# Mutations in a nanobody designed against a Roadblock/LAMTOR2 domain protein

The target is a Roadblock/LAMTOR2 domain-containing protein from Gammaproteobacteria.

Target sequence: MSQYKFSERSEAFCQDMFQQMLDTSDAIYGILISTVDGHDVSKHFLKEMPASKLSAMMSSILALGETIAVEAQQQRCRYVIVENSDGYILTLKIKDKLILSVIATTNANLGMLHSVSRNAAEKLAAHLR

Starting nanobody (VHH), numbered sequentially: QVQLQESGGGLVQAGGSLRLSCAASGYTSSFRNMGWYRQAPGKEREFVAAIMRGGSTIYADSVKGRFTISRDNAKNTVYLQMNSLKPEDTAVYYCAARESGSRKSYYWGQGTQVTVSS

The two are predicted to dock like this:
Amino acid sequence: MSQYKFSERSEAFCQDMFQQMLDTSDAIYGILISTVDGHDVSKHFLKEMPASKLSAMMSSILALGETIAVEAQQQRCRYVIVENSDGYILTLKIKDKLILSVIATTNANLGMLHSVSRNAAEKLAAHLR
Amino acid sequence: QVQLQESGGGLVQAGGSLRLSCAASGYTSSFRNMGWYRQAPGKEREFVAAIMRGGSTIYADSVKGRFTISRDNAKNTVYLQMNSLKPEDTAVYYCAARESGSRKSYYWGQGTQVTVSS
């Protein structure tokens, strides 16, 4: 794939995946796929957000999570949740090359948010093989 | 086809209030979300507020604490209560809605003018 762009087929798959996530969760309002190097690839935002900056920040927080997991003897970081005043951000890696970031309101059920996000990441990983 | 009709716009002095309404017709299923966008002269259309099927709301930072979005599920009508209005809120306000299901685009209303004088 190109450095910062999916093929047309993969982009269509990704957009369908986003719609399924939105249909499953009433709390999700932003979804971002980026590279581990911090470049945005595909997104769906109801509210304008800086995809480029967020992509870079999500790469950094996952890298720090990996370091923390190693130092705490917990092996690897599976995902990170940031709980904010106005919502949650859940981020996780896909195939060590891509990052899925999911942005939700405070009404999100965290278990559901994680399950929806993990399922989406697994589907995208399978599609990209 | 789905039609959205906004109402409630008008002229108001700074500090005042207005309540916008948007009634949907011609739909075949429920809406995943409904919301409001606005466009001032010479600017791009910007997000104002949205309400999800389950009741979750999101707001642009510029209106948070001043505007309240609500929905009448029985009527498929969305409301925007605008308090503490400022001259920078002057814009055409557009209702938007997305039906539940696959990759359907947003449906848009024709817009209602809100003018806030100093």

All structures and binding effects described here are computed predictions, not measurements.

## Contacts from CDR1 and CDR2

The first mutant is R32N. In the starting design, which is the initial reference, R32 of CDR1 lies against a target helix, hydrogen bonding to Q19, packing against L22 and forming a salt bridge with D23. The predicted outcome is a large loss in binding. No reliable pose emerges, probably because asparagine has neither the reach nor the charge of arginine.

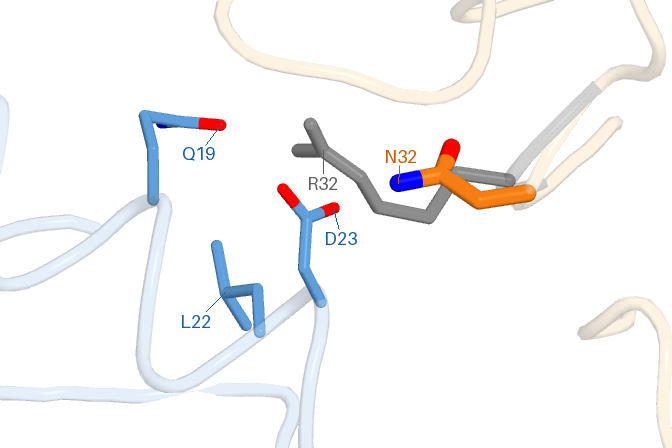
R32N overlaid on the reference pose near target Q19, L22 and D23, with the old side chain gray, the new one orange and target residues blue. Throughout, dashed lines are the polar contacts of just the one model drawn; the description keeps to bonds found in a majority of the models.

G55L replaces a CDR2 glycine that has no stable contact with the target. The model expects greatly diminished binding and cannot place the mutant with confidence. The contacts offer no explanation, although the loop may need a backbone shape that glycine adopts more easily.

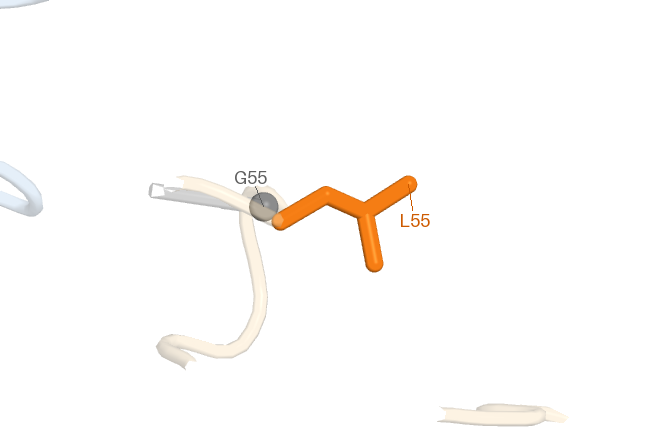
G55L overlaid on the reference pose, with no target residue close enough to be drawn.

In T57N+I58V+R103Q, binder T57 only grazes target T105, I58 packs against target Y29, K47 and T105, and R103 of CDR3 forms a salt bridge with target D16. The prediction points to a steep drop in affinity, with no dependable pose. Reduced packing at 58 and the missing charge at 103 are both plausible causes, but cannot be separated.

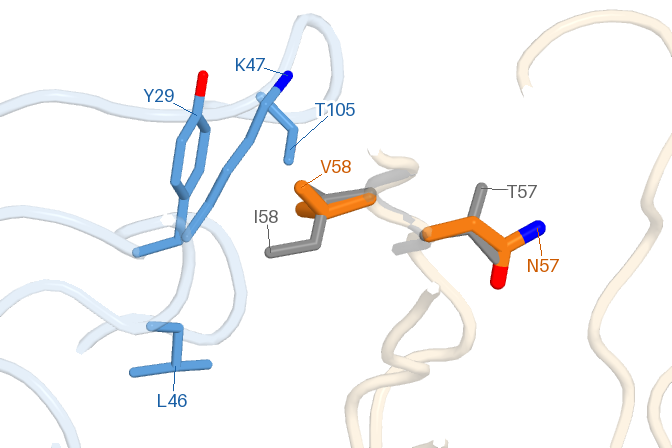
I58V and T57N overlaid on the reference pose near target Y29, L46, K47 and T105.

## Along the target helix

S105G alters a CDR3 serine that makes no consistent target contact. When introduced into this binder, it improves predicted binding, and the mutant becomes the reference. G105 itself only brushes target Q19. Elsewhere, binder R32 gives up its hydrogen bond to Q19, packs against target D23, bonds to the D23 backbone and takes over a salt bridge with target D26 from binder R53. The benefit may be indirect, with glycine letting CDR3 settle more comfortably.

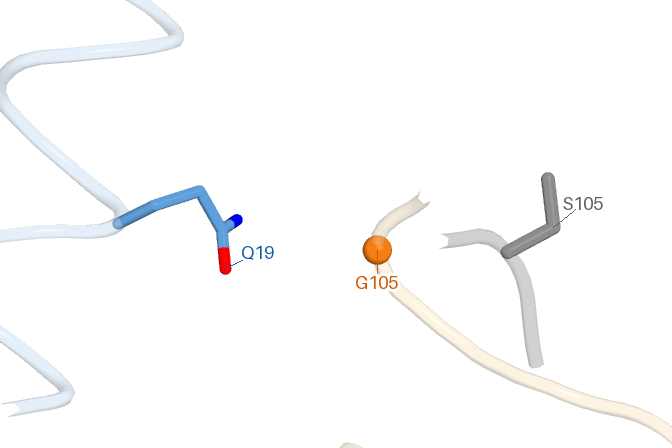
S105G beside target Q19.

S100H enlarges a CDR3 residue that lightly contacts target D23. Relative to the reference, the computed outcome is essentially a tie, and the mutation is not kept. H100 packs against D23 and hydrogen bonds to its backbone. Binder R32 loses its own bond to that backbone and returns to target Q19 and L22, while R53 recovers the D26 salt bridge. Contacts appear to be exchanged with little net benefit.

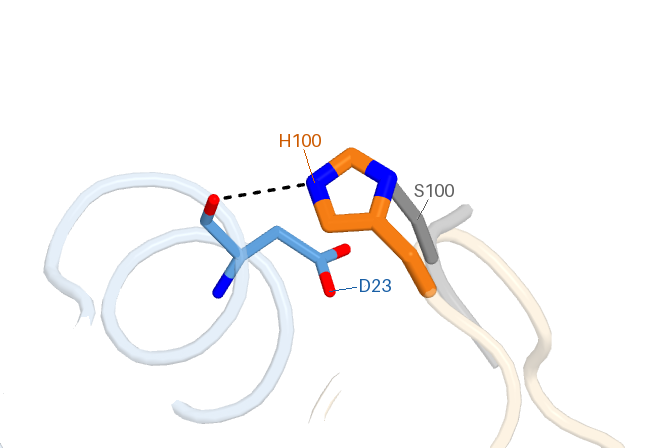
S100H beside target D23.

R32N is next tested in the S105G background, where the arginine engages target D23 and D26. The model expects much weaker binding and finds no credible pose. In either arrangement, this acidic patch seems to call for a long, positively charged side chain.

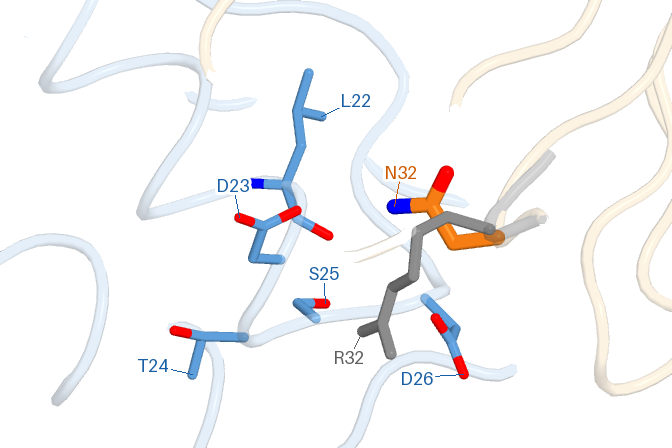
R32N overlaid on the reference pose near target residues L22 to D26.

## Around target T105, N107 and L46

S56R changes a CDR2 serine that packs against target T105 and hydrogen bonds to N107. The calculation suggests a severe loss in affinity, and the complex is no longer well defined. Arginine is probably too bulky for a position so close to these loop residues.

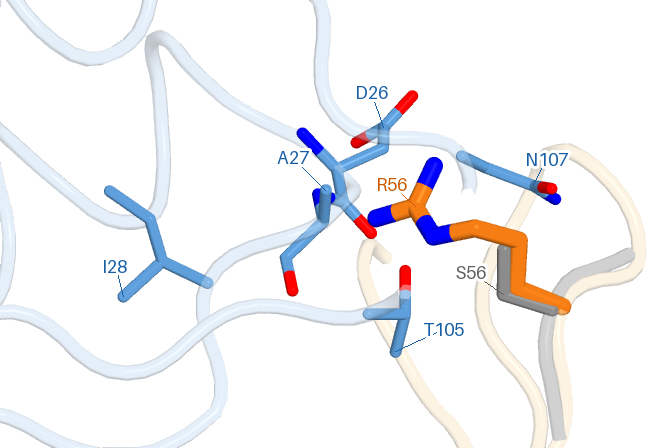
S56R overlaid on the reference pose near target D26, I28, T105 and N107.

R32Q+S56G+I58F alters the binder's contacts with target D23 and D26, with T105 and N107, and with Y29, K47 and T105, respectively. Together, the mutations sharply impair predicted binding and leave the pose uncertain. Glutamine removes the charge at 32, as asparagine does, and phenylalanine may crowd the site at 58, but no single mutation can be blamed.

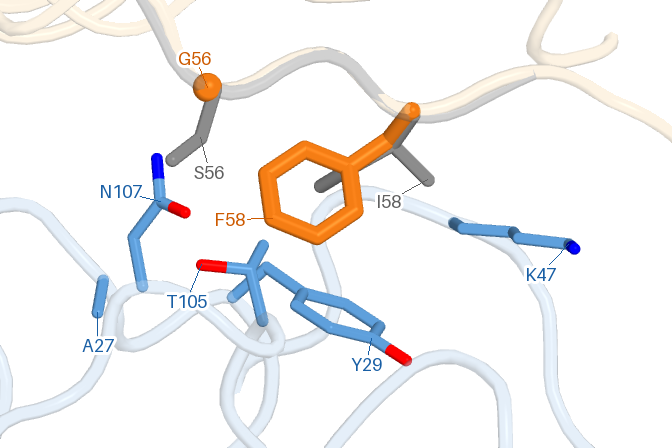
I58F and S56G overlaid on the reference pose near target Y29, K47, T105 and N107.

R32N+S56V+Y106V changes the same arginine and serine along with Y106 of CDR3, which packs against target L46. The predicted result against the reference is a large loss, with no trustworthy pose. R32N alone does as much, so the mutant reveals little about either valine.

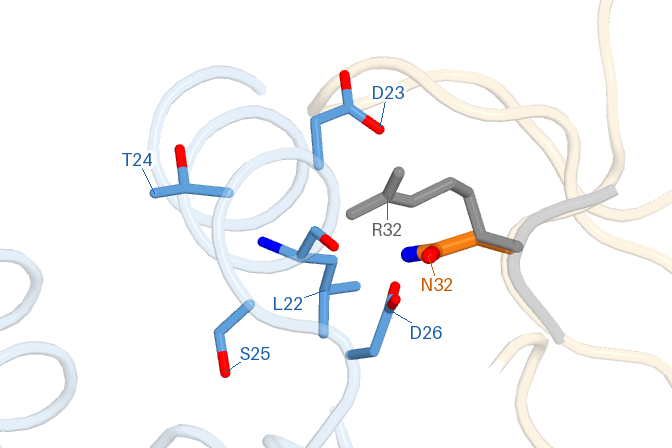
R32N from this triple mutant, overlaid on the reference pose near target residues L22 to D26.

## Loop positions in CDR3 and CDR2

G105K places a long, charged side chain where the binder's glycine just reaches target Q19. The model expects greatly reduced binding and does not settle on a pose. With glycine ahead of serine and lysine far behind, the position appears to have little room or to need a flexible backbone.

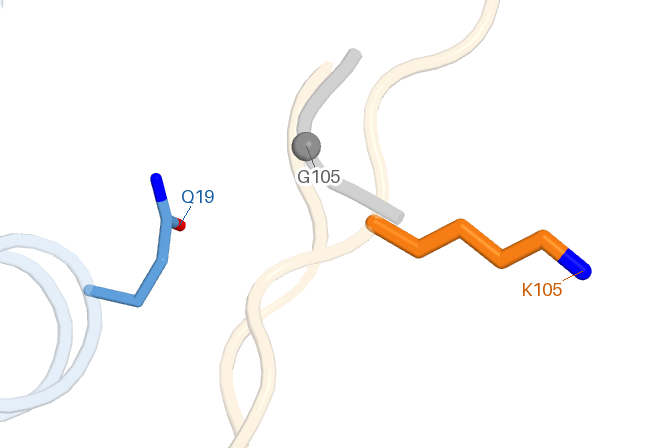
G105K overlaid on the reference pose near target Q19.

In R32K+S100K+Y106E, the original residues contact target D23 and D26, the edge of D23, and L46, respectively. Predicted affinity falls steeply, and no convincing pose is found. Lysine preserves the charge at 32 but lacks arginine's broad hydrogen-bonding group. That may matter, though the other two mutations could equally be responsible.

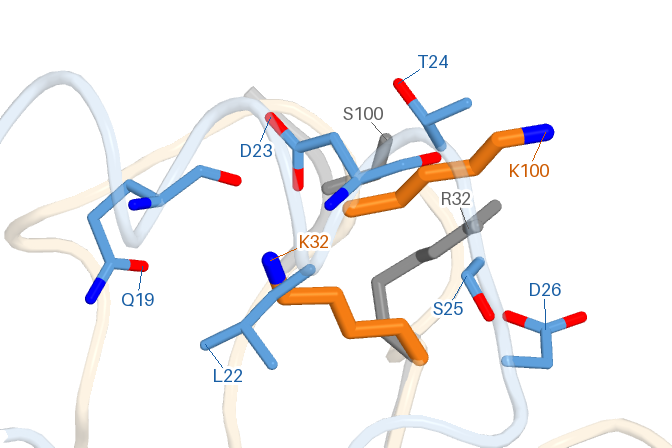
R32K and S100K overlaid on the reference pose near target Q19, L22, D23 and D26.

G54Y puts an aromatic ring on a CDR2 glycine that skims target D26. It strongly impairs predicted binding, leaving no reliable placement. The ring may collide with the target loop, or, as at binder position 55, the backbone may depend on glycine.

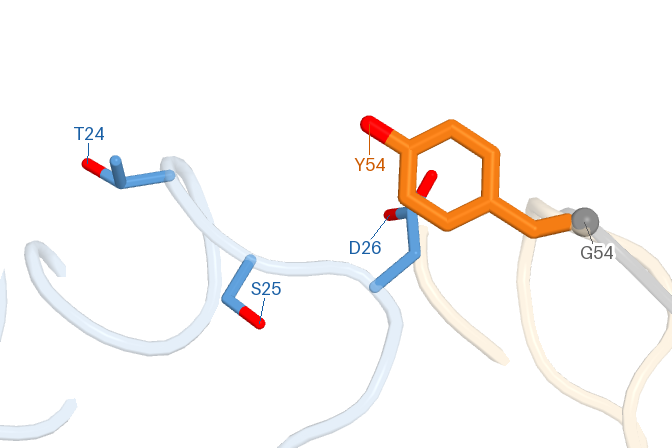
G54Y overlaid on the reference pose near target T24, S25 and D26.

S56G, now on its own, removes the side chain that contacts target T105 and N107. The computed outcome is about level with the reference, which stays unchanged. G56 makes only marginal contact with either residue, and binder M52 stops packing against target D26. The serine's hydrogen bond thus seems dispensable, which points to R32Q or I58F as the cause of the earlier triple mutant's loss.

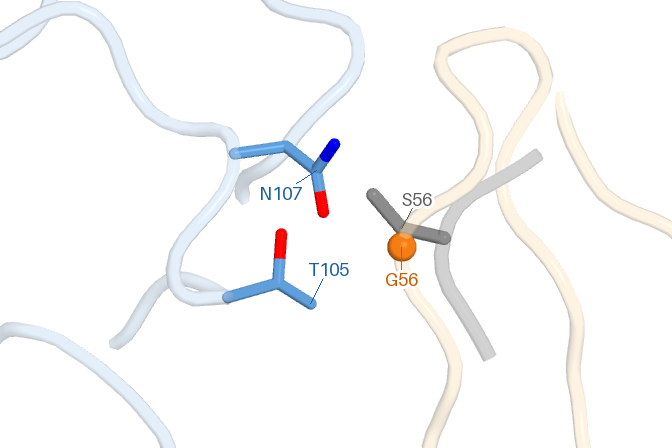
S56G beside target T105 and N107.

G101E changes a CDR3 glycine whose backbone hydrogen bonds to target D23. The model expects markedly diminished binding. A pose is retained, but E101 scarcely contacts D23, the backbone bond is gone, and binder R98 loses both its packing against target L22 and its salt bridge with D23. A carboxylate beside D23 probably repels it and displaces the loop.

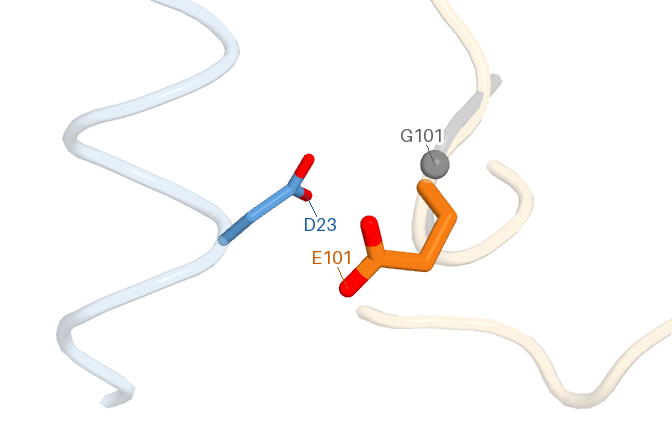
G101E beside target D23.

S56A+S100H+Y106D alters the binder residues that contact target T105 and N107, the edge of D23, and L46, respectively. The prediction is a gain in affinity, and this mutant becomes the reference. A56 still packs against T105 without the N107 hydrogen bond, H100 packs against D23 and bonds to its backbone, and D106 has no lasting target contact. Binder R32 shifts back toward target Q19 and L22, and R53 gains packing against D26. S100H alone makes little difference and the other two are not tested singly, so the gain belongs to the combination.

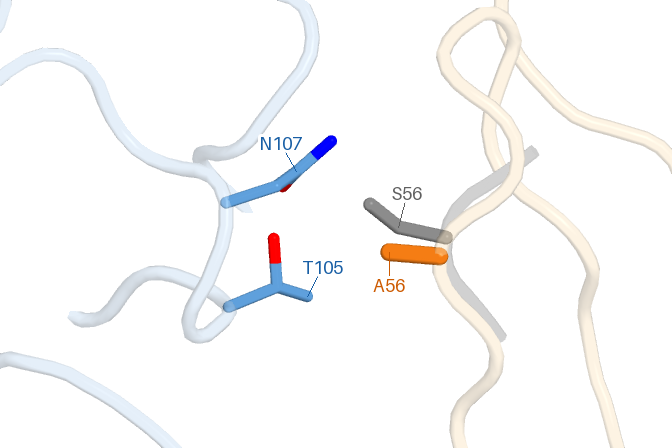
S56A beside target T105 and N107.

## The Y29 patch and the D23 contacts

I58S substitutes a small polar residue for the isoleucine that packs against target Y29, K47 and T105. The mutation severely impairs predicted binding, and no well-defined pose remains. Serine probably leaves the tyrosine ring and the lysine's aliphatic stem poorly covered. The earlier losses involving valine and phenylalanine are consistent with a close fit here, although both came with other mutations.

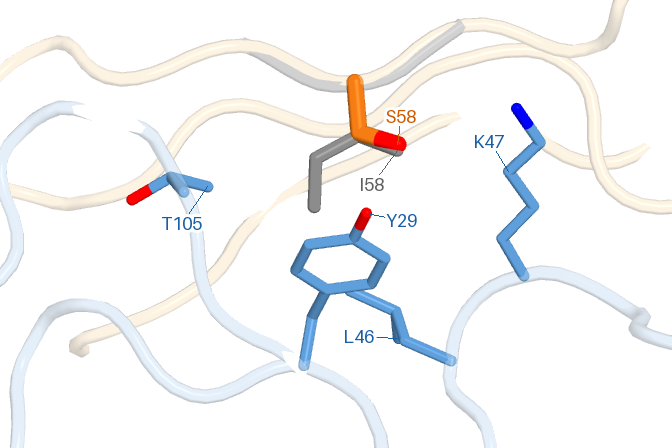
I58S overlaid on the reference pose near target Y29, L46, K47 and T105.

R32H+R98T+H100Y changes three binder residues facing the helix. R32 contacts target Q19 and L22 and forms a salt bridge with D23, R98 hydrogen bonds to Q19, and H100 contacts D23 and its backbone. Against the reference, the predicted outcome is a large loss. H32 still packs against the helix and hydrogen bonds to Q19, D23 and the L22 backbone, but forms no salt bridge. T98 hardly reaches Q19, Y100 packs against D23 without the backbone bond, and binder R103 loses its Q19 packing and D23 salt bridge. Reduced charge pairing may be the cause, though no mutation is isolated.

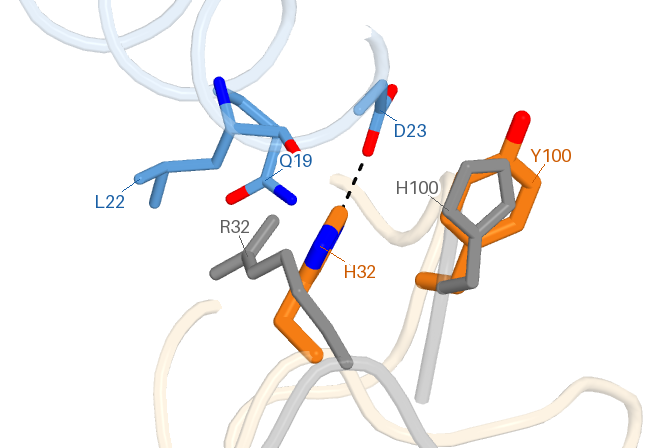
R32H and H100Y beside target Q19, L22 and D23.

## The interface as a whole

The best design carries S56A+S100H+S105G+Y106D. It is predicted to bind far better than the starting nanobody, and its modelled interface is moderately confident.

Final sequence: QVQLQESGGGLVQAGGSLRLSCAASGYTSSFRNMGWYRQAPGKEREFVAAIMRGGATIYADSVKGRFTISRDNAKNTVYLQMNSLKPEDTAVYYCAAREHGSRKGDYWGQGTQVTVSS

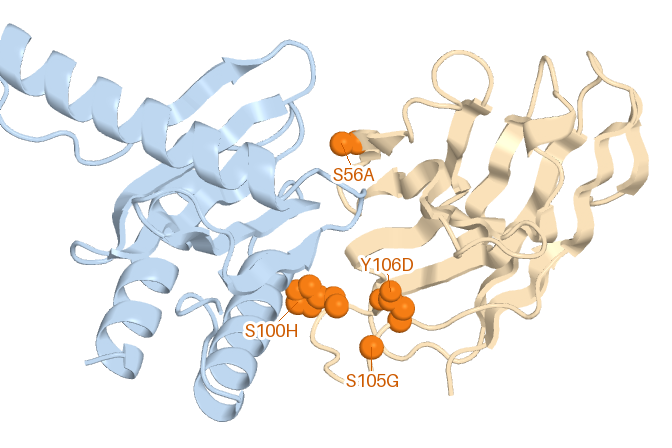
The final complex, with the target pale blue, the binder pale orange and side chains that differ from the start shown as orange spheres.

The predictions favor long, positively charged side chains facing the target's aspartates: binder R32 at D23, R53 at D26, and R103 at D16 and D23, with R98 hydrogen bonding to Q19. The evidence is strongest for R32. Binder H100 and the G101 backbone also engage D23, and an acidic residue at 101 is strongly disfavored.

On the neighboring surface, the predictions favor the hydrophobic bulk of I58 against target Y29, K47 and T105. Binder N33, F47 and M52 pack against target L46, while Y37, F47 and Y59 make hydrogen bonds involving the backbone along the L46 to E48 loop. Binder D61 and K64 pair with target K47 and D86, respectively. These supporting residues are never mutated, so their importance is inferred from the modelled structure alone.

Finally, the predictions favor glycine at binder positions 54, 55, 101 and 105, and a small residue at 56, where a hydrogen bond appears optional. The changes to avoid are adding bulk at these positions, removing the charge at 32 and placing a small polar residue at 58.